Student: The target is a DUF1828 domain-containing protein from Veillonella: MNDIKIELIEKFDRWYEFSIYMRAGDFSGKTNFGIMFSDYEKLICDIEKMYMELEGEFLINYEDSDDYVKARFKKYGHLEISAQLGGSWNENFVRLLMHTDQTMLGIILQQLKQLSR
The starting antibody Fv is: VH: EVQLQESGPSLVKPSQTLSLTCSVTGDSVSRRWWSWIRKFPGNKLEYMGYINHRGRTYYHPSLKSRISITRDTSKNQHYLQLSSVTTEDTATYYCANTDRGYWGEGTLVTVSA VL: DIVLTQSPATLSVTPGDSVSLSCRASQSVYDKLHWYQQKSHESPRLLIKYATERMSGIPSRFSGSGSGTDFTLSINSVETEDFGMYFCQQVLQDPSTFGGGTKLEIK

Structure prediction before any mutation:
């Protein structure tokens, strides 16, 4: 079973701080991310375009950590999502790989849009 | 109640370094974004830069070669240093967190021979 | 840099008048726009954040509207304590920038 939850932690000056939870089969993890307001608006636009065209990629990372979420369309509308949650400082982490489609991208987009509300 | 108070010299000579301290009470310096903003004669406001909750800094491009913003979380203070000042740097200097509307009282710094 | 243009530069009114102050951005800032009041010898006071969110303790006669490039601060029935400078600030991106201000003064 695959799952993703993106939740706002706090809105700072020019910055959303949020958590990402991901599950791929029996493996799951959760860690914190942040994004500048202007980068957020670009990310939303990029994901909307990806959803419409079924091509392209996005990357969410956090500059001084090893954390990332990357989503990339492959052939025939397959969406590959890879992530590392945690592990920056000799801590527990999980590295996840999902093979999915645009339905998961739609869920991600909807949850990311909630950060601004 | 959160309070911010600027401190430092009110008169600085050209070519010297302007150094200001912002003392924060009622909140933790490590939990917020802290900005320096100055108001020139004629009511023009300039956003100088910030130090964020992770200790990362941003500086206005026009000041980038001369500005430093730092913090000391144990003293709950953050600092502005502006090197190589000229009379054009005469302004009232504020420390602030603009998202929550926290502003210091401001301190007038005059750059004069 | 995103330029914010405030108009009018000066607005002379009698207490009890209702007024609108304009802030126009050189590009869209979405709702990432703050409004401040600054009286003589005081620090700026945040009135409205994110275009429309009135701060706690700000009288209901103040309201903000707009999005994108055009923003308005409205004051219904100006009171004597409202005279002073008003500034807008965009907080979409670095560097954050301020408008040139509108002076609200007694006629």
């Amino acid at each position: 079973m695959n799952d993703i939850k993106i939740e706002l932690i706090e809105k700072f000056d020019r910055w959303y701080e949020f958590s990402i939870y991901m599950r791929a089969g029996d493996f799951s993890g959760k860690t914190n991310f942040g994004i500048m307001f202007s980068d957020y608006e670009k990310l939303i636009c990029d994901i909307e375009k990806m959803y419409m065209e079924l091509e392209g990629e996005f990357l969410i990372n956090y500059e001084d950590s090893d954390d990332y979420v990357k989503a990339r369309f492959k052939k025939y509308g397959h969406l590959e999502i890879s992530a590392q949650l945690g592990g920056s400082w000799n801590e527990n982490f999980v590295r996840l790989l999902m093979h999915t489609d645009q339905t998961m991208l739609g869920i991600i987009l909807q949850q990311l849009k909630q950060l601004s509300r | 109640e959160v309070q911010l108070q600027e401190s430092g010299p009110s008169l600085v000579k050209p070519s010297q370094t302007l150094s200001l301290t912002c003392s924060v009470t009622g909140d933790s310096v490590s939990r917020r974004w802290w900005s320096w903003i100055r108001k020139f004669p004629g009511n023009k406001l300039e956003y100088m830069g910030y130090i964020n909750h992770r200790g990362r800094t941003y500086y206005h491009p026009s000041l980038k070669s001369r500005i430093s913003i730092t913090r000391d979380t144990s003293k709950n203070q953050h600092y502005l240093q502006l090197s190589s000042v000229t009379t054009e740097d005469t302004a009232t200097y504020y420390c602030a967190n603009t998202d929550r509307g926290y502003w210091g009282e401001g301190t007038l710094v005059t750059v004069s021979a | 840099d995103i330029v914010l243009t405030q108009s009018p530069a000066t607005l002379s009114v009698t207490p009890g008048d209702s007024v609108s102050l304009s802030c126009r951005a050189s590009q869209s800032v979405y709702d990432k726009l703050h409004w401040y009041q600054q009286k003589s010898h005081e620090s700026p006071r945040l009135l409205i954040k994110y275009a429309t969110e009135r701060m706690s303790g700000i009288p209901s006669r103040f309201s903000g509207s707009g999005s994108g490039t055009d923003f308005t601060l409205s004051i219904n029935s100006v009171e004597t304590e409202d005279f002073g400078m008003y500034f807008c600030q965009q907080v979409l991106q670095d560097p954050s920038t301020f408008g040139g201000g509108t002076k609200l003064e007694i006629k």

Tutor: Every structure and change in binding discussed here is predicted, not measured.

Student: Would the H:H53D + L:S96N variant bind less well than the starting baseline? H: and L: mark the heavy and light chains, each numbered sequentially; target residues have no prefix.

Tutor: Yes, it is predicted to bind far less well. H:H53 rests against F12 and W15 and hydrogen-bonds to E17, which aspartate might repel. L:S96 only grazes R14. The variant has no reliable pose, so neither mutation can be singled out.

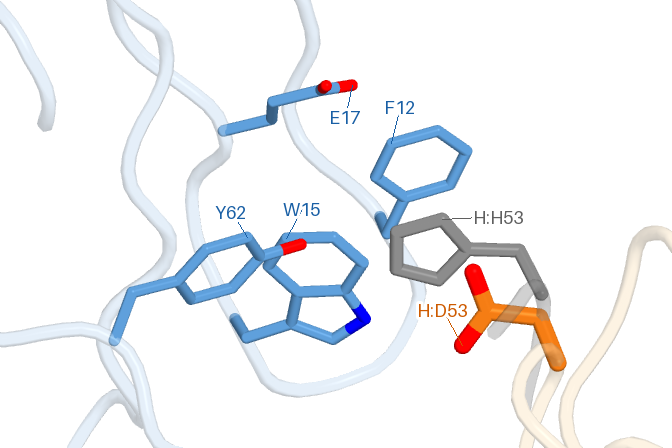
H:H53D, with the old side chain gray, the new one orange, and target residues F12, W15, E17 and Y62 blue. The close-ups each come from a single predicted structure, whose polar contacts are dashed; a bond that most other predictions lack is treated as absent in the text.

Student: True or false: H:N52L and the baseline bind about equally?

Tutor: False; predicted binding improves, making this the baseline. Neither side chain touches the target steadily from this CDR-H2 position. Elsewhere, H:Y47 gains a hydrogen bond to D13 and L:D94 meets M36, while H:R54 loses its bond to Y62. The benefit may be indirect.

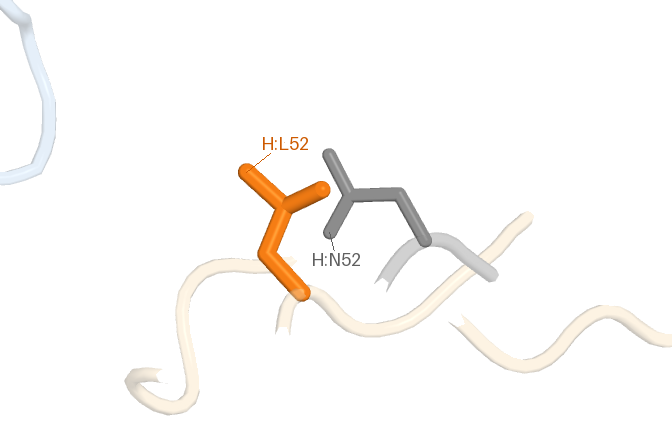
H:N52L, with no target residue close enough to draw.

Student: Would H:N97F + L:S96K hurt how the binder sticks?

Tutor: Yes, it's predicted to hurt badly. In the baseline, H:N97 in CDR-H3 lies against F12, and L:S96 in CDR-L3 hydrogen-bonds to R14. Both replacements are larger, and lysine brings positive charge toward arginine, but without a dependable pose, crowding and repulsion remain guesses.

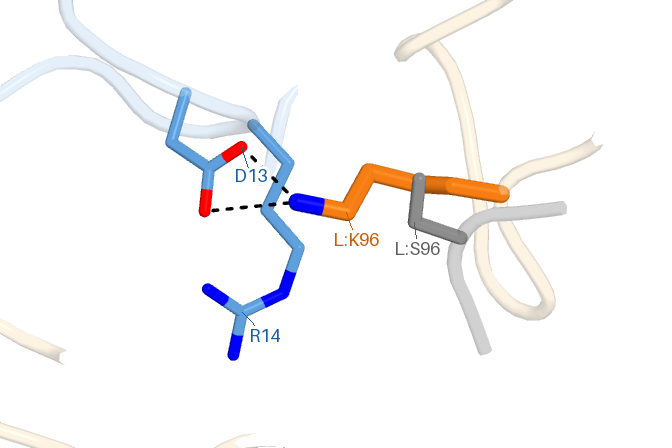
L:S96K beside target D13 and R14.

Student: After H:Y50S + L:D94E, does the binder attach better?

Tutor: No, it is expected to attach less well. Serine trades the tyrosine's packing against R14 for a hydrogen bond. Glutamate keeps L:D94's salt bridge to R14 but loses its contact with M36. Either loss of packing could be responsible.

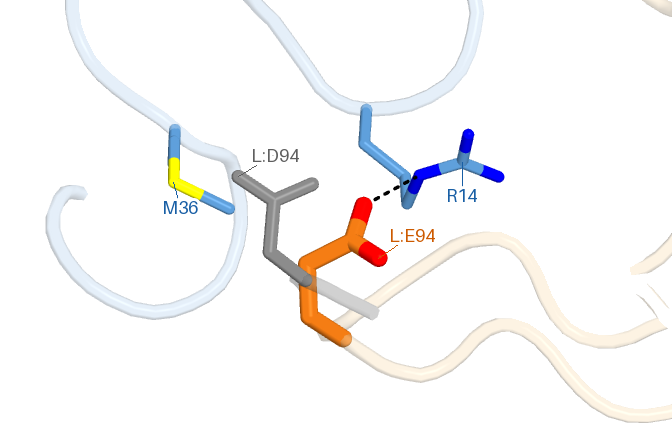
L:D94E with target R14 and M36.

Student: Tell me whether H:R32K + L:L92Y improves affinity.

Tutor: Yes, predicted affinity improves, and both mutations join the baseline. In CDR-L3, tyrosine keeps leucine's packing against F37 and S38 and the backbone hydrogen bond to S38, and also reaches E41. In CDR-H1, lysine gives up arginine's salt bridge to E10. The broader aromatic contact plausibly helps, though this round doesn't separate the two.

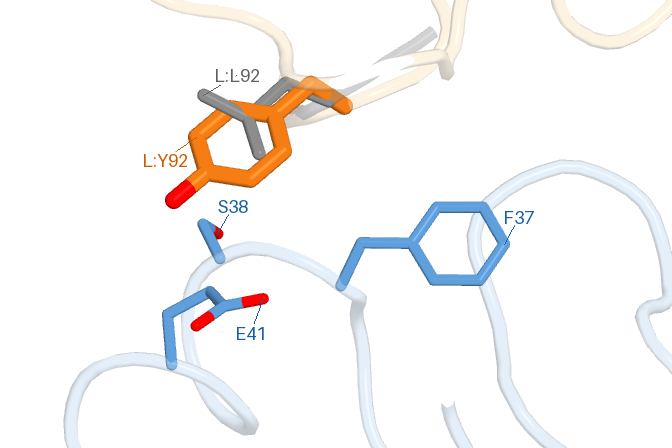
L:L92Y with target F37, S38 and E41.

Student: Describe the change in predicted affinity from L:Y30N.

Tutor: It holds about steady, so the baseline keeps tyrosine. This CDR-L1 ring leans on E41, whereas asparagine hydrogen-bonds to it. One interaction apparently substitutes for the other.

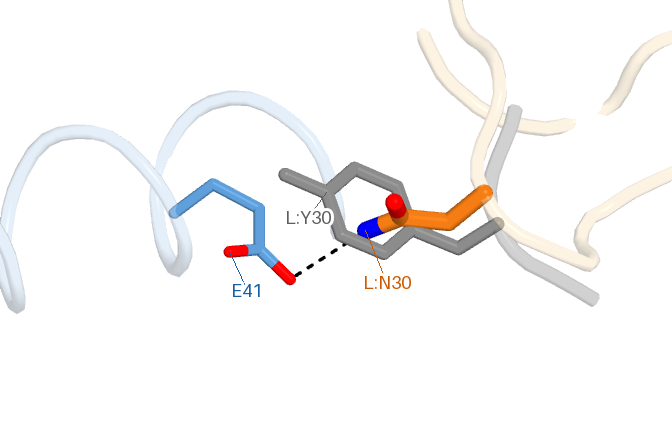
L:Y30N beside target E41.

Student: Would H:Y50F bind less well than the baseline?

Tutor: Yes, modelled binding weakens. Phenylalanine at this CDR-H2 position still lies against R14 and even adds W15. The missing hydroxyl seems to matter, but it has no steady hydrogen bond to the target, so the contacts don't explain why.

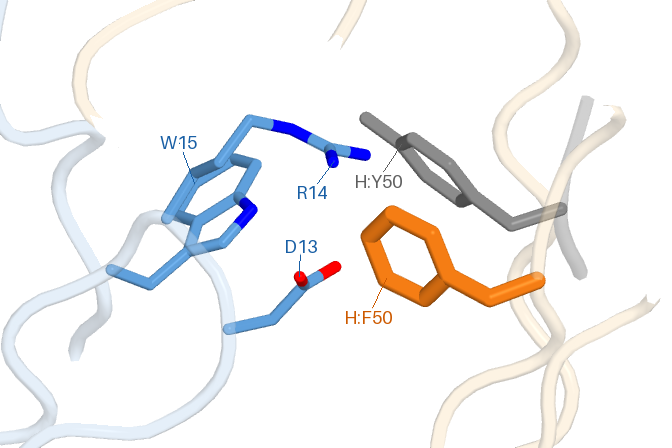
H:Y50F with target D13, R14 and W15.

Student: True or false: L:S96R and the baseline bind about equally?

Tutor: False; predicted binding is far worse. Serine just brushes R14, and with arginine no trustworthy pose emerges. Asparagine and lysine here also belong to much poorer variants, so limited room is a plausible common cause, perhaps compounded by positive charge near R14.

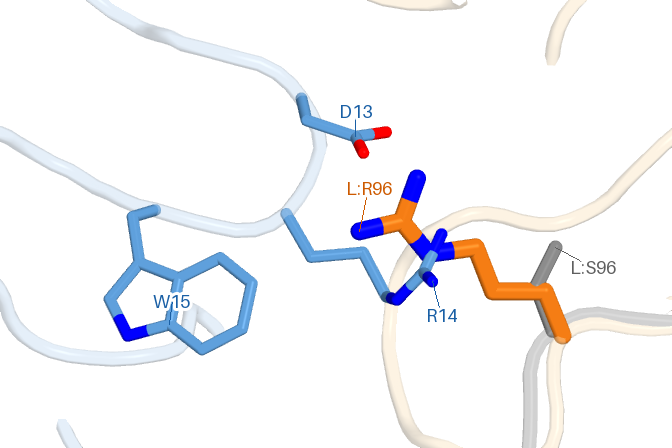
L:S96R laid onto the baseline's pose, with target D13, R14 and W15.

Student: Would H:R54W + L:D94R hurt binding?

Tutor: Yes, it's predicted to hurt severely. H:R54 nestles against D64 and W89 and makes backbone-mediated hydrogen bonds with D64, which a rigid tryptophan might disturb. L:D94R turns R14's salt-bridge partner into a like charge. Either could be costly, and there is no convincing pose to decide between them.

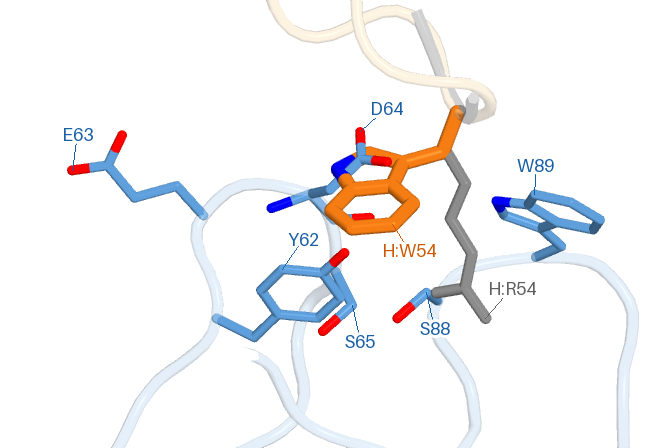
H:R54W laid onto the baseline's pose, with target Y62 through S65, S88 and W89.

Student: Does the binder attach better after L:Y92E?

Tutor: No, it is expected to attach far less well. Glutamate retains the F37 and S38 contacts, including the backbone hydrogen bond, but puts negative charge beside E41, where tyrosine packs. Repulsion is a likely cause, consistent with uncharged leucine and tyrosine both being tolerated.

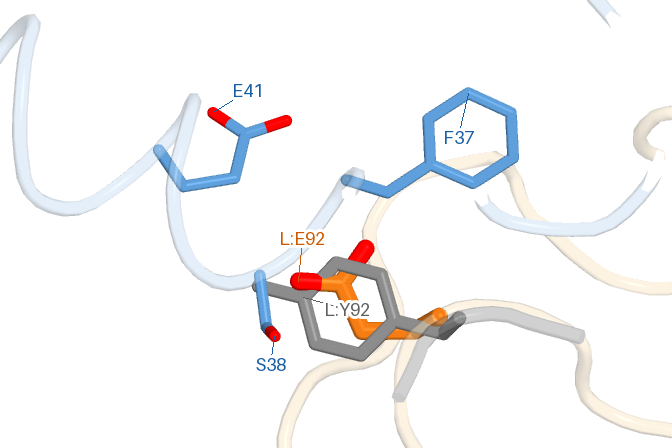
L:Y92E with target F37, S38 and E41.

Student: Does H:R100S improve affinity?

Tutor: No, computed affinity is about the same, and the baseline stands. Serine drops this CDR-H3 arginine's salt bridge to E10 and makes no lasting contact of its own. Together with the round containing H:R32K, that suggests pairing with E10 contributes little.

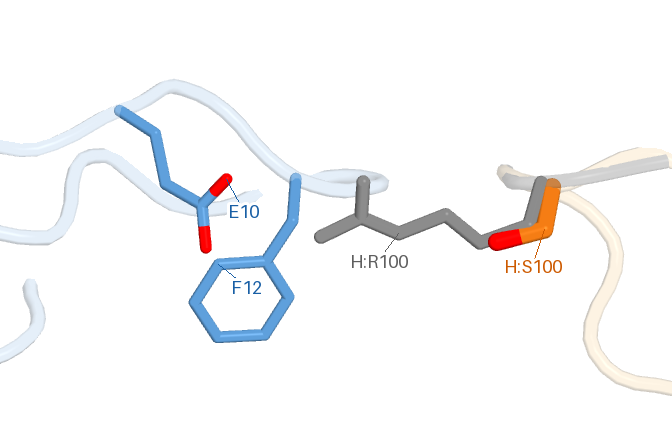
H:R100S with target E10 and F12.

Student: How does predicted affinity change with L:Y50M?

Tutor: It falls sharply. This CDR-L2 tyrosine sits against K11 and F37 and hydrogen-bonds to the D13 backbone. Methionine keeps only F37. The salt bridge from L:E53 to K11 and the backbone bond from L:Y92 to S38 also disappear, so the ring may help seat the surrounding light chain.

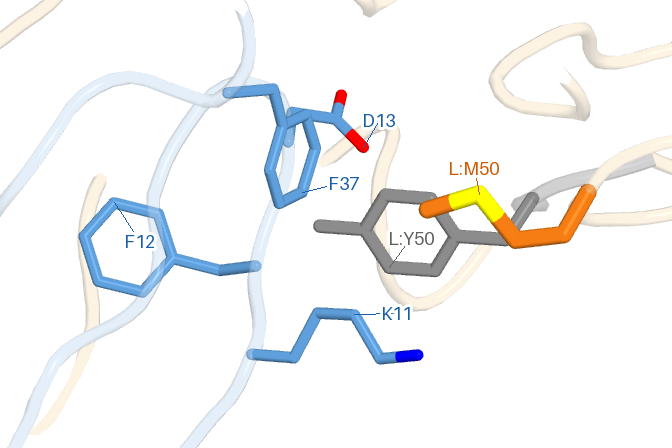
L:Y50M with target K11, F12, D13 and F37.

Student: Would L:Y50L bind less well than the baseline?

Tutor: Yes, though the predicted loss is smaller than with methionine. Leucine preserves packing against both K11 and F37, which may explain the difference. Neither replacement bonds to the D13 backbone, suggesting that this site favors a ring and a hydroxyl together.

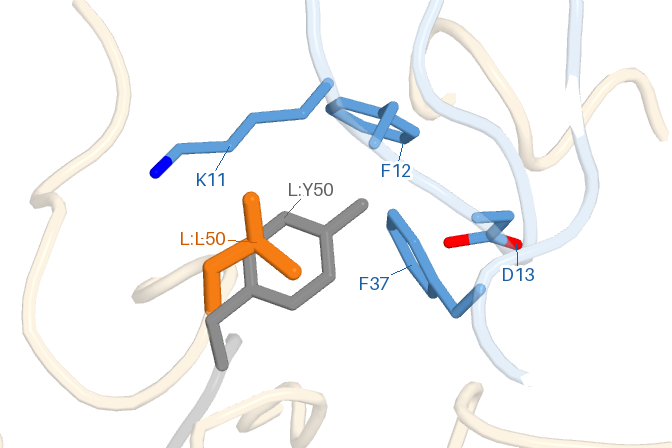
L:Y50L with target K11, F12, D13 and F37.

Student: True or false: H:Y50W + L:Y30R and the baseline bind about equally?

Tutor: False; modelled binding is far worse. L:R30 keeps contact with E41 and adds a salt bridge, but H:W50 scarcely reaches R14, where tyrosine packs. H:L52, H:H53 and H:R54 also lose interactions with D64. Bulky tryptophan may displace CDR-H2, although the pairing leaves that uncertain.

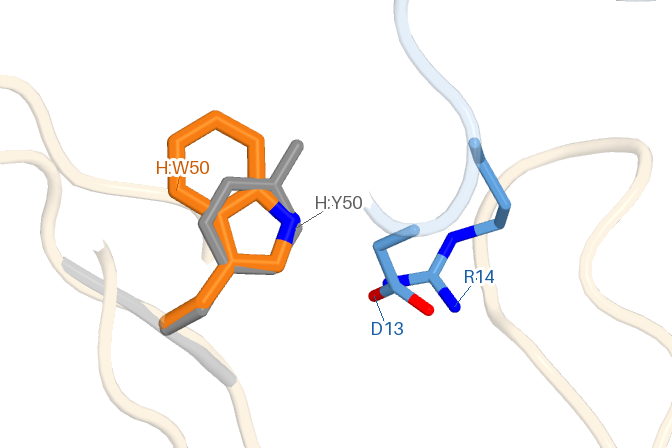
H:Y50W with target D13 and R14, the baseline binder laid onto the variant's pose.

Student: Would H:W33S + H:D99S hurt how the binder sticks?

Tutor: Yes, the predicted damage is large. H:W33 in CDR-H1 spreads across F12, D13, R14 and W15, while serine reaches only F12. In CDR-H3, H:S99 keeps F12 and the bond to D13's backbone but stops packing against D13. Small side chains probably leave this stretch poorly covered, though each mutation's share is unknown.

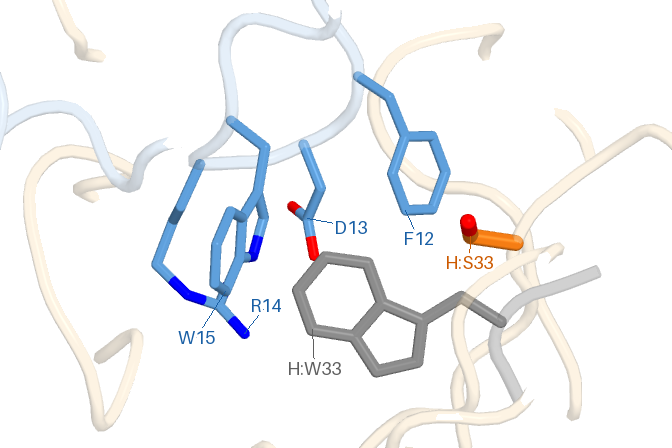
H:W33S with target F12, D13, R14 and W15.

Student: After H:H53R + L:V29I, does the binder attach better?

Tutor: Yes, it is predicted to attach better, and becomes the baseline. Histidine hydrogen-bonds to D64; arginine bonds to D64 through its own backbone while its long, positive side chain forms a salt bridge with E17. H:R56 also gains a salt bridge to D66. Neither L:V29 nor L:I29 contacts the target steadily, but an indirect contribution remains possible.

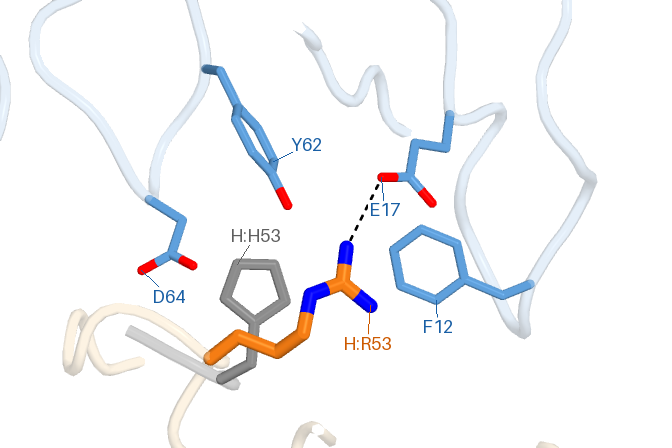
H:H53R with target F12, E17, Y62 and D64.

Student: Which design is best overall?

Tutor: The one carrying H:R32K + H:N52L + H:H53R + L:V29I + L:L92Y, predicted to bind far better than the start: VH: EVQLQESGPSLVKPSQTLSLTCSVTGDSVSRKWWSWIRKFPGNKLEYMGYILRRGRTYYHPSLKSRISITRDTSKNQHYLQLSSVTTEDTATYYCANTDRGYWGEGTLVTVSA VL: DIVLTQSPATLSVTPGDSVSLSCRASQSIYDKLHWYQQKSHESPRLLIKYATERMSGIPSRFSGSGSGTDFTLSINSVETEDFGMYFCQQVYQDPSTFGGGTKLEIK

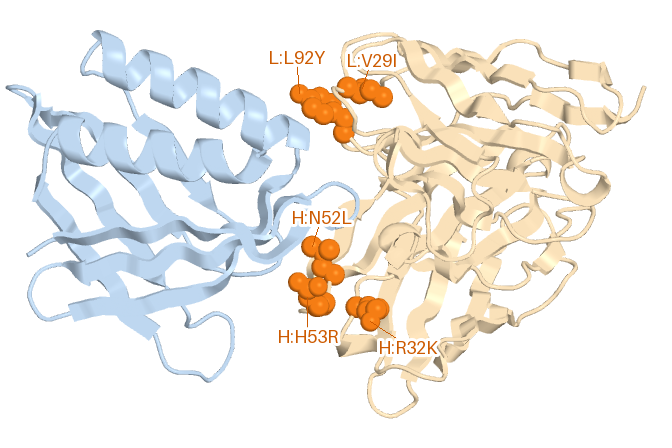
The final complex, with the target pale blue, the binder pale orange, and side chains that differ from the start as orange spheres.

Student: What does this target want from a binder?

Tutor: The predictions favor aromatic cover over K11 through W15 and F37. Tyrosine beats the alternatives tried at both H:50 and L:50. Keeping H:W33 and H:D99 against F12 and D13 is also favored, on joint evidence. R14 appears to suit an acidic partner at L:94 and a small serine at L:96.

The acidic residues E17, E63, D64 and D66 are met by CDR-H2, where the best design combines H:L52 with arginines at H:53, H:54 and H:56 for packing, salt bridges and backbone hydrogen bonds. Over F37, S38 and E41, the predictions favor a large uncharged residue at L:92, such as tyrosine. L:30 tolerates asparagine, and salt bridges to E10 seem dispensable.

They disfavor negative charge beside E41, larger or positive side chains crowding R14, and trading the central aromatic rings for small or aliphatic side chains.